# Shaping a minibinder against a HIT family protein

An isoleucine on a loop of the target, a HIT family protein from an Erysipelotrichia bacterium, stood out at this site, with much of one helix of a 63-residue minibinder gathered around it. The effects described here, structures and outcomes alike, are unverified predictions from a computer model.

Target sequence: MCVFCSIIKGDIPTNLVYEDDVVIAILDISQATKGHTLVIPKKHYVNIYDVEEETLKHMIAVCKKMAILLTDRLNADGCNIVSNNNEAAGQAVGHIHFHVIPRYVGDDYYIRGQVHDYDLKEILAKITK

Starting binder sequence: SNGDRREVARLVKESAEIAKASPEKAYLFKIGEYTIRELLKEGDPAEALRQAKNILRLLKMGQ

The predicted pose of the binder on its target:
């Protein structure tokens, strides 16, 4: 059972913002900020590691459309586009989706990373060989 | 009806317990709670009951 597949089939009600042959955009039930939207491909891929490139390109193009639409209609001051891949990054539903999160000056949405003193040359050597 | 509303409450309670099993089930349950709450606010407890049954069925299918 996949929640997003069930939504796409019409088995679960949703608040649809946009639809084409490849993706849907729906309001996230959590509404981390007002207008928080999910962009979801109709075909089932788990996350960024298994999605086909053309689908991924289309998803990001729709994220752009949503960011512009949400900013204009909700008077947002900014926007985050977020992809959570695997449990460590907070992926709860195993069907790839991008979050389009409108931001407002003074809002309470926040992701803060800690600053670390890692050896950048060591890290770069591992990544590049 | 009041009978429908009582049965909705019972099904939601059962669904809440199943939803603890995984983050995806928790997300499905949040959708169900929102949908049911809106239908009850609109004065449609019969449809709220139908949706409560649907959400519980979907939660059990994911086992």

That isoleucine was the target's I29, and it met Y27, K30, I31 and Y34 of the binder's second helix. The same helix reached target V3, F4, A92 and V93 near its beginning and P13 farther along. The binder's third helix lay against target D11, I12 and P13. Each mutant carried edits to the binder and was compared with the best design so far, at first the starting sequence.

## The face against target I29 and A92

The first mutant was P23Y/Y34S/Q51L. Binder P23 had rested on target A92, Y34 on I29 and Q51 on P13. It was classified as strongly affinity-reducing in the prediction. No reliable binding position emerged. Serine may have been too small to cover I29, or tyrosine too bulky in place of proline, but the edits could not be judged separately.

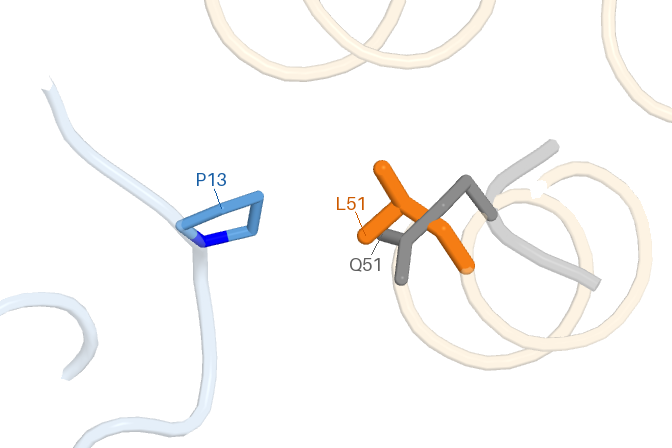
Q51L is shown beside target P13, with the old side chain gray, the new one orange and target residues blue. Throughout, dashed lines are the polar contacts of just the one model drawn; the description keeps to bonds found in a majority of the models.

In Y27S/Q51N/L58M, the binder gave up a tyrosine that touched target F4, I29 and V93, along with the glutamine on P13 and the leucine on I12. This variant's predicted engagement with the target faded sharply. The model could not place it with confidence. Losing a ring that bridged separate hydrophobic stretches of the target was a plausible cause.

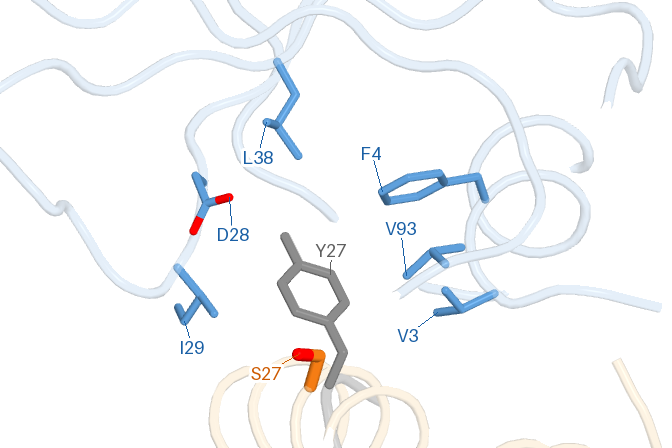
Y27S is shown with target V3, F4, D28, I29, L38 and V93.

P23D/Y27W/N54D changed that tyrosine again, together with the proline on target A92 and the asparagine that hydrogen-bonded to the backbone of target D11. Swapping these in was predicted to leave a much weaker binder. Its placement was uncertain. Tryptophan kept an aromatic ring but may have fitted poorly, and the aspartates brought charge to previously uncharged contacts.

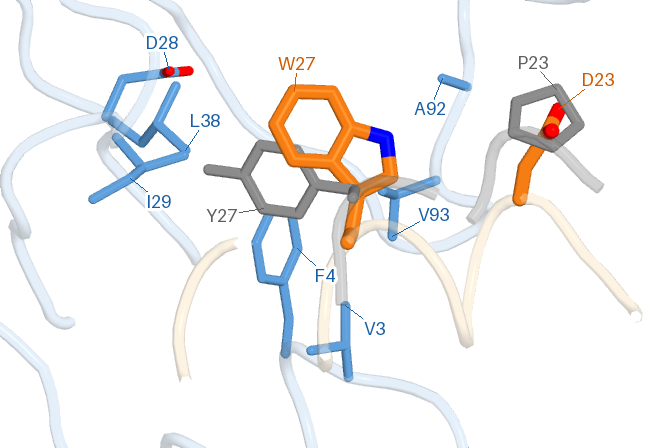
Y27W and P23D are shown with target V3, F4, D28, I29, L38, A92 and V93.

## The target loop from D11 to P13

T35A/N54D shortened the binder threonine lying on target P13 and replaced the asparagine bonded to D11. Relative to the best design so far, it was modelled as a far poorer binder. Binder A35 only grazed P13, D54 made no lasting contact, and Q51 also left P13. Aspartate lacks asparagine's amide hydrogen-bond donor and may have been repelled by D11, while alanine probably left P13 poorly covered.

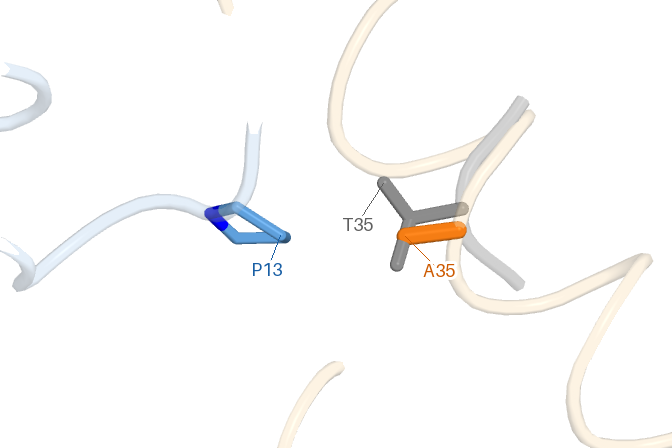
T35A is shown beside target P13.

Next came E24T/Y34W/Q51F. Binder E24 had hydrogen-bonded to the backbone of target V3 and leaned on V3 and V93, with its own backbone bonded to that of A92. Y34 had met I29, and Q51 had met P13. What these edits produced was much weaker predicted binding. No dependable complex was found. Threonine may have been too short to reach the V3 backbone, and the larger rings may have crowded the interface.

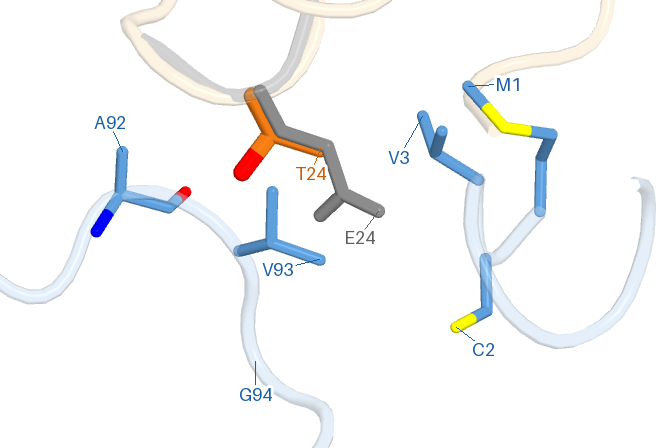
E24T, laid onto the earlier design's pose, is shown with target M1, C2, V3, A92, V93 and G94.

P23I/Y27W/Q51S altered the binder's contacts with target A92, with F4, I29 and V93, and with P13, respectively. Its computed classification was strongly affinity-reducing. The model settled on no clear arrangement. Tryptophan at 27 had now accompanied a large drop twice, though both mutants also lost P23, so either change could have been responsible.

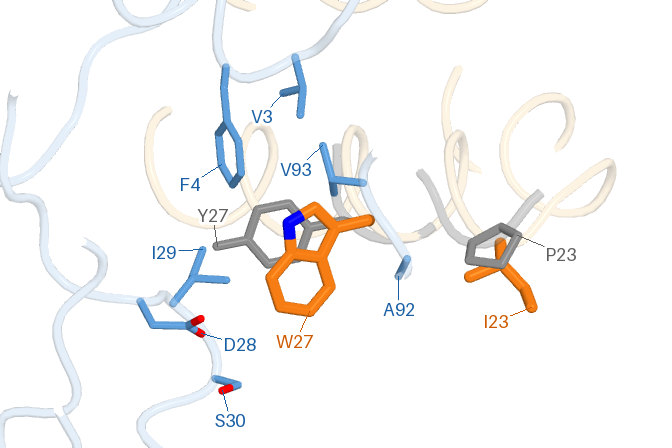
Y27W and P23I are shown with target V3, F4, D28, I29, S30, A92 and V93.

The mutant P23V/L28F/N54H replaced the binder's proline on target A92, its leucine on I12 and its asparagine at the D11 backbone. Engagement was predicted to fall steeply. The binding position was unresolved. Phenylalanine may have needed more room than I12 allowed, and histidine may not have reproduced asparagine's hydrogen-bond geometry.

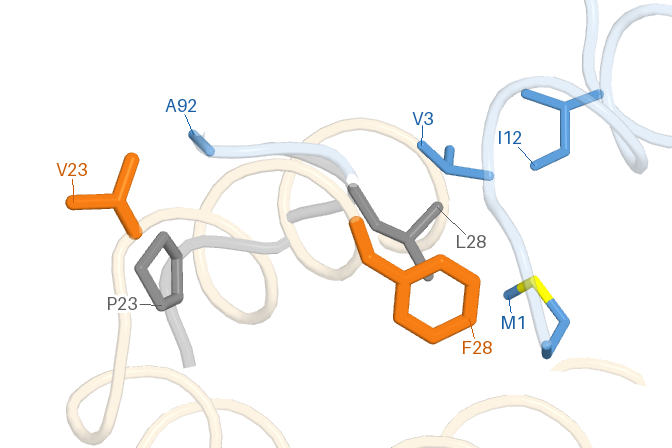
L28F and P23V are shown with target M1, V3, I12 and A92.

## The patch at target V3 and V93

P23V/E24L/Y27K rewrote the binder cluster that together covered target V3, F4, A92, V93 and I29. The swap was expected to leave a far weaker binder. It could not be reliably docked. Leucine's side chain cannot hydrogen-bond to V3, and lysine put a charge where a ring had met hydrophobic groups, so either could have contributed.

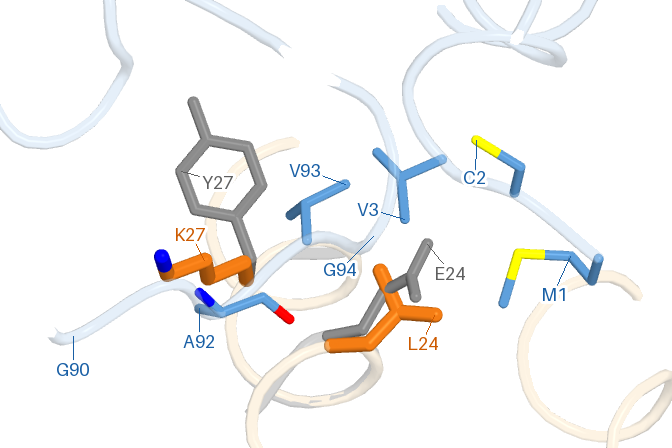
Y27K and E24L, laid onto the earlier design's pose, are shown with target M1, C2, V3, G90, A92, V93 and G94.

E24A/K30I/Y34H trimmed the binder glutamate at target V3 and V93 and changed two residues resting on I29. Against the best design so far, this was a much poorer binder in the model. No convincing placement appeared. Alanine removed both the glutamate's reach and its carboxylate, a possible explanation, although the changes around I29 may have mattered too.

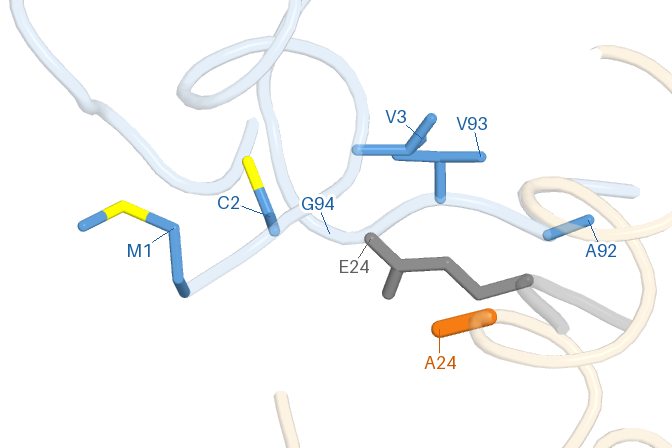
E24A is shown with target M1, C2, V3, A92, V93 and G94.

## Between target M1 and P13

In K25L/T35I, the binder lysine had made no consistent target contact, while the threonine had lain on P13. These edits produced tighter predicted binding, and the mutant became the best design so far. Binder I35 stayed on P13 and L25 brushed target M1. Binder M61 gained contact with M1, while L28 loosened from I12. Isoleucine keeps threonine's branching next to the backbone but trades its hydroxyl for more hydrocarbon, which probably suited the proline ring. K25L may have shared the credit.

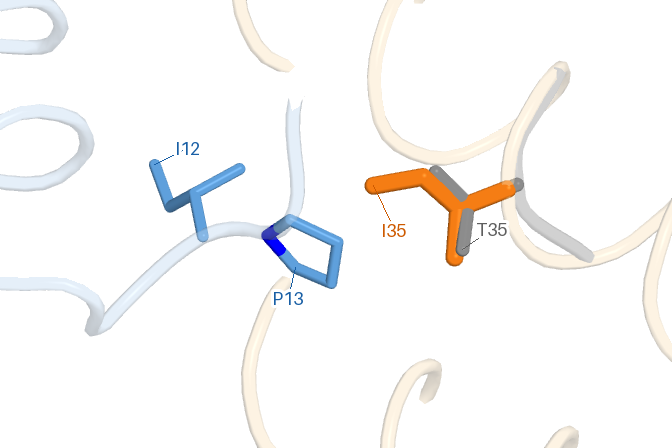
T35I is shown with target I12 and P13.

K30R/I35V/Q51I followed on that design, where binder K30 only skimmed target I29, and I35 and Q51 both met P13. The prediction classed it as affinity-reducing, and it was set aside. Binder R30 lay against target S30, V35 and I51 both kept P13, and L28 regained I12. The contacts did not explain the decline, although the smaller valine may have covered P13 less fully.

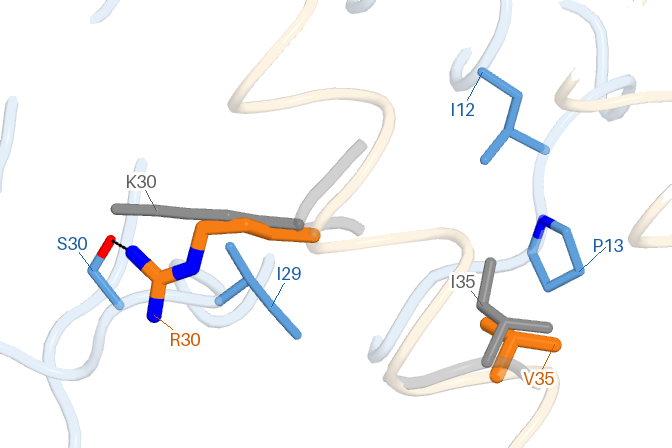
K30R and I35V are shown with target I12, P13, I29 and S30.

D4Y/M61E paired a binder position that had no regular target contact with the methionine touching target M1. Predicted engagement remained about steady, and the edits were not kept. Binder Y4 made no lasting contact either, and E61 still met M1. Glutamate's methylene groups may have stood in for methionine's chain.

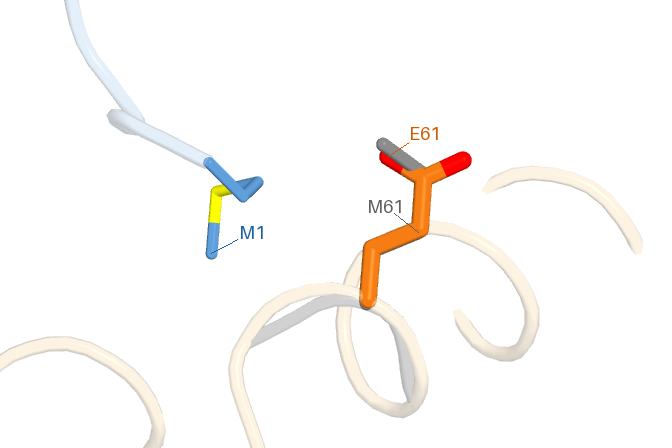
M61E is shown beside target M1.

E24Y/L28Y/I35F introduced aromatic rings into the binder. E24 had held target V3 and V93, L28 had lightly touched M1, V3 and I12, and I35 had covered P13. Swapping in the rings was computed to leave a much weaker binder. The model offered no trustworthy complex. The added bulk may have pushed the helix away, and the glutamate that bonded to V3 was gone again.

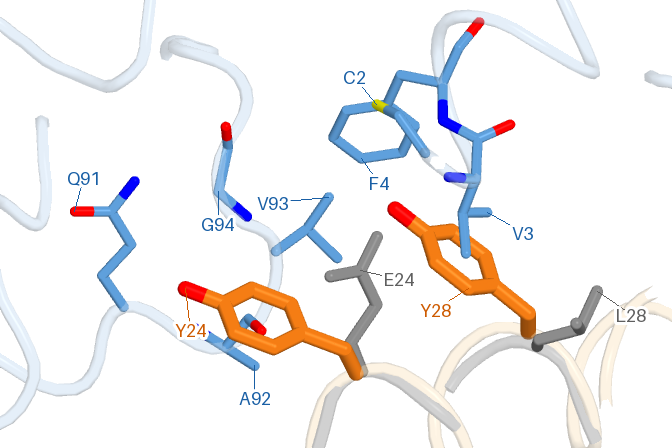
E24Y and L28Y, laid onto the earlier design's pose, are shown with target C2, V3, F4, Q91, A92, V93 and G94.

Y27A/Y34L/I35L removed both interface tyrosines and reshaped the binder residue on target P13. By now Y27 touched target V3, F4, I29 and V93 and hydrogen-bonded to D28, while Y34 rested on I29. Compared with the best design so far, the mutant was a far poorer predicted binder. Its position stayed uncertain. Stripping the rings from around I29 likely cost much hydrophobic contact, and the effect of I35L could not be separated.

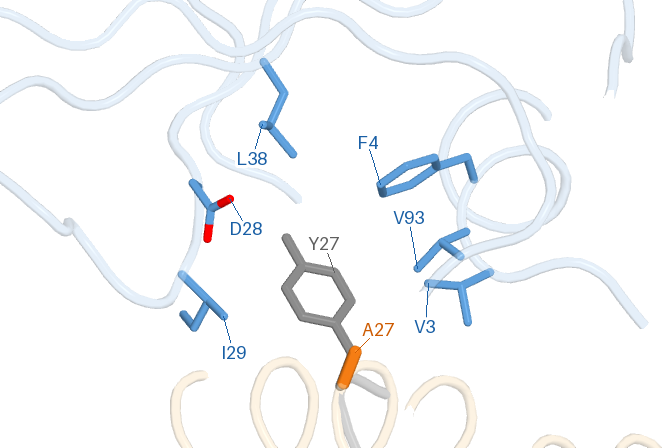
Y27A, laid onto the earlier design's pose, is shown with target V3, F4, D28, I29, L38 and V93.

## The interface rim and the helices behind it

L39A/L40F/M61E changed two binder leucines that had no persistent target contact, plus the methionine on target M1. The result was tighter modelled binding, and this became the best design so far. Binder A39 and F40 stayed clear of the target, E61 kept M1, and Y34 gained a hydrogen bond to target N15. Since M61E had appeared in a neutral mutant, the edits at 39 and 40 may have helped by adjusting how the second helix sat.

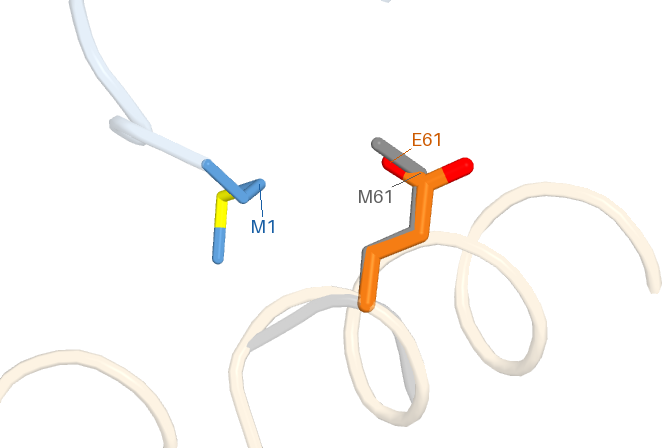
M61E is shown next to target M1.

In L25I/L28I/Y34N, binder L25 had grazed target M1, and L28 had grazed M1, V3 and I12. Y34 had covered I29 and bonded to N15. The mutant was classified as strongly affinity-reducing by the model. Binder I25 lost M1, I28 settled on V3, and N34 kept I29 without the N15 bond. Binder E24 lost its hydrogen bond and packing with V3 and moved against A92, which P23 left. The start of the helix seemed to have shifted, perhaps because of the branched isoleucines.

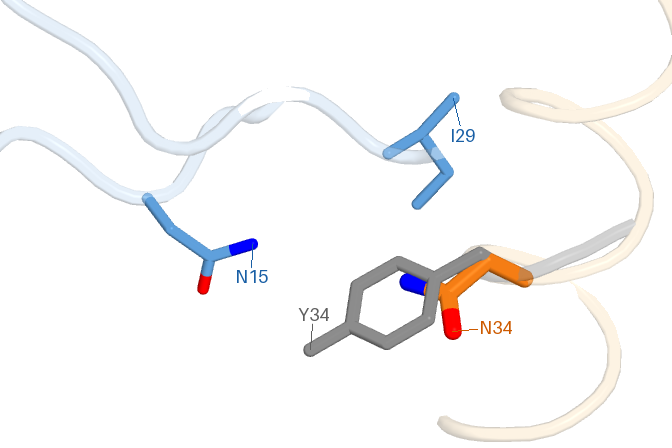
Y34N is shown with target N15 and I29.

D4Y/S15M/L58I combined two first-helix positions lacking stable target contact with the binder leucine on target I12. Its predicted engagement intensified, making it the best design so far. Binder Y4 and M15 remained off the interface, while I58 reached both M1 and I12. Binder L28 now pressed on target V3 and I55 on I12, though Y34 lost its bond to N15. Closer hydrophobic packing was a likely reason, and M15 may have helped indirectly through the fold.

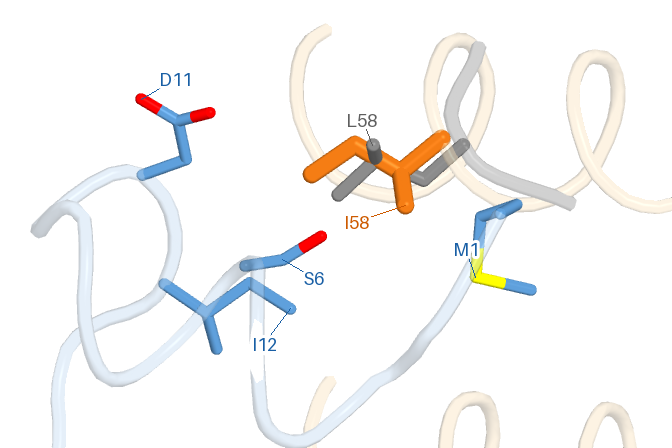
L58I is shown with target M1, S6, D11 and I12.

Y4A/G32A/R50K changed only binder residues without sustained target contact. The swap was predicted to leave an about equally good binder, and it was not adopted. The new residues also stayed off the target, while binder Y27 lost V3 and I55 lost I12. Those contacts may have been dispensable, and the tyrosine at 4 probably contributed little.

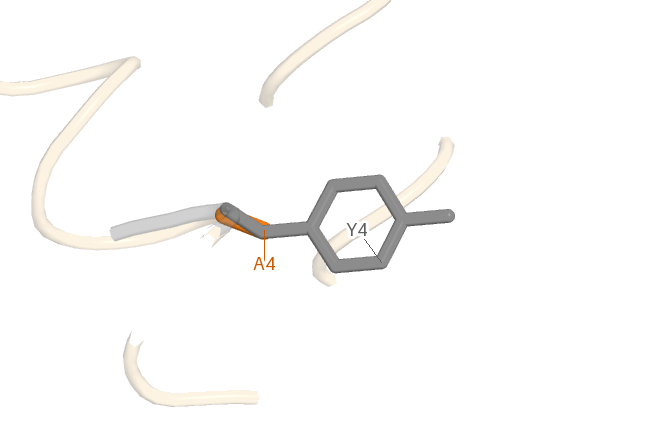
Y4A is shown with no target residue close enough to be drawn.

## What the target asks of a binder

The best design overall carried D4Y/S15M/K25L/T35I/L39A/L40F/L58I/M61E. It was predicted to bind far better than the start, with a confidently modelled interface.

Final binder sequence: SNGYRREVARLVKEMAEIAKASPELAYLFKIGEYIIREAFKEGDPAEALRQAKNILRILKEGQ

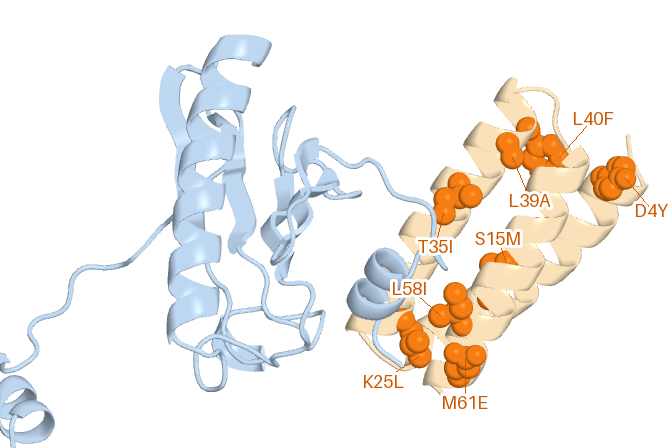
The whole final complex is shown with the target pale blue, the binder pale orange and side chains that differ from the start as orange spheres.

The predictions favored keeping the binder's original anchors. Y27 supplied a ring for target V3, F4, I29 and V93 and a hydrogen bond to D28. E24 supplied a long side chain able to bond to the V3 backbone, and N54 an uncharged amide for the D11 backbone. P23 on target A92, I31 and Y34 on I29, and Q51 on P13 completed that set.

Around these, the predictions favored medium-sized aliphatic side chains: binder I35 on target P13, L28 on V3, I55 on I12, and I58 between I12 and M1. Position 61 accepted either methionine or glutamate against M1.

They disfavored replacing P23, E24, Y27, Y34, Q51 or N54, shrinking position 35, and adding rings at 28 or 35. Because every mutant combined edits, these preferences were inferred from patterns across mutants, and none was established for a single position alone.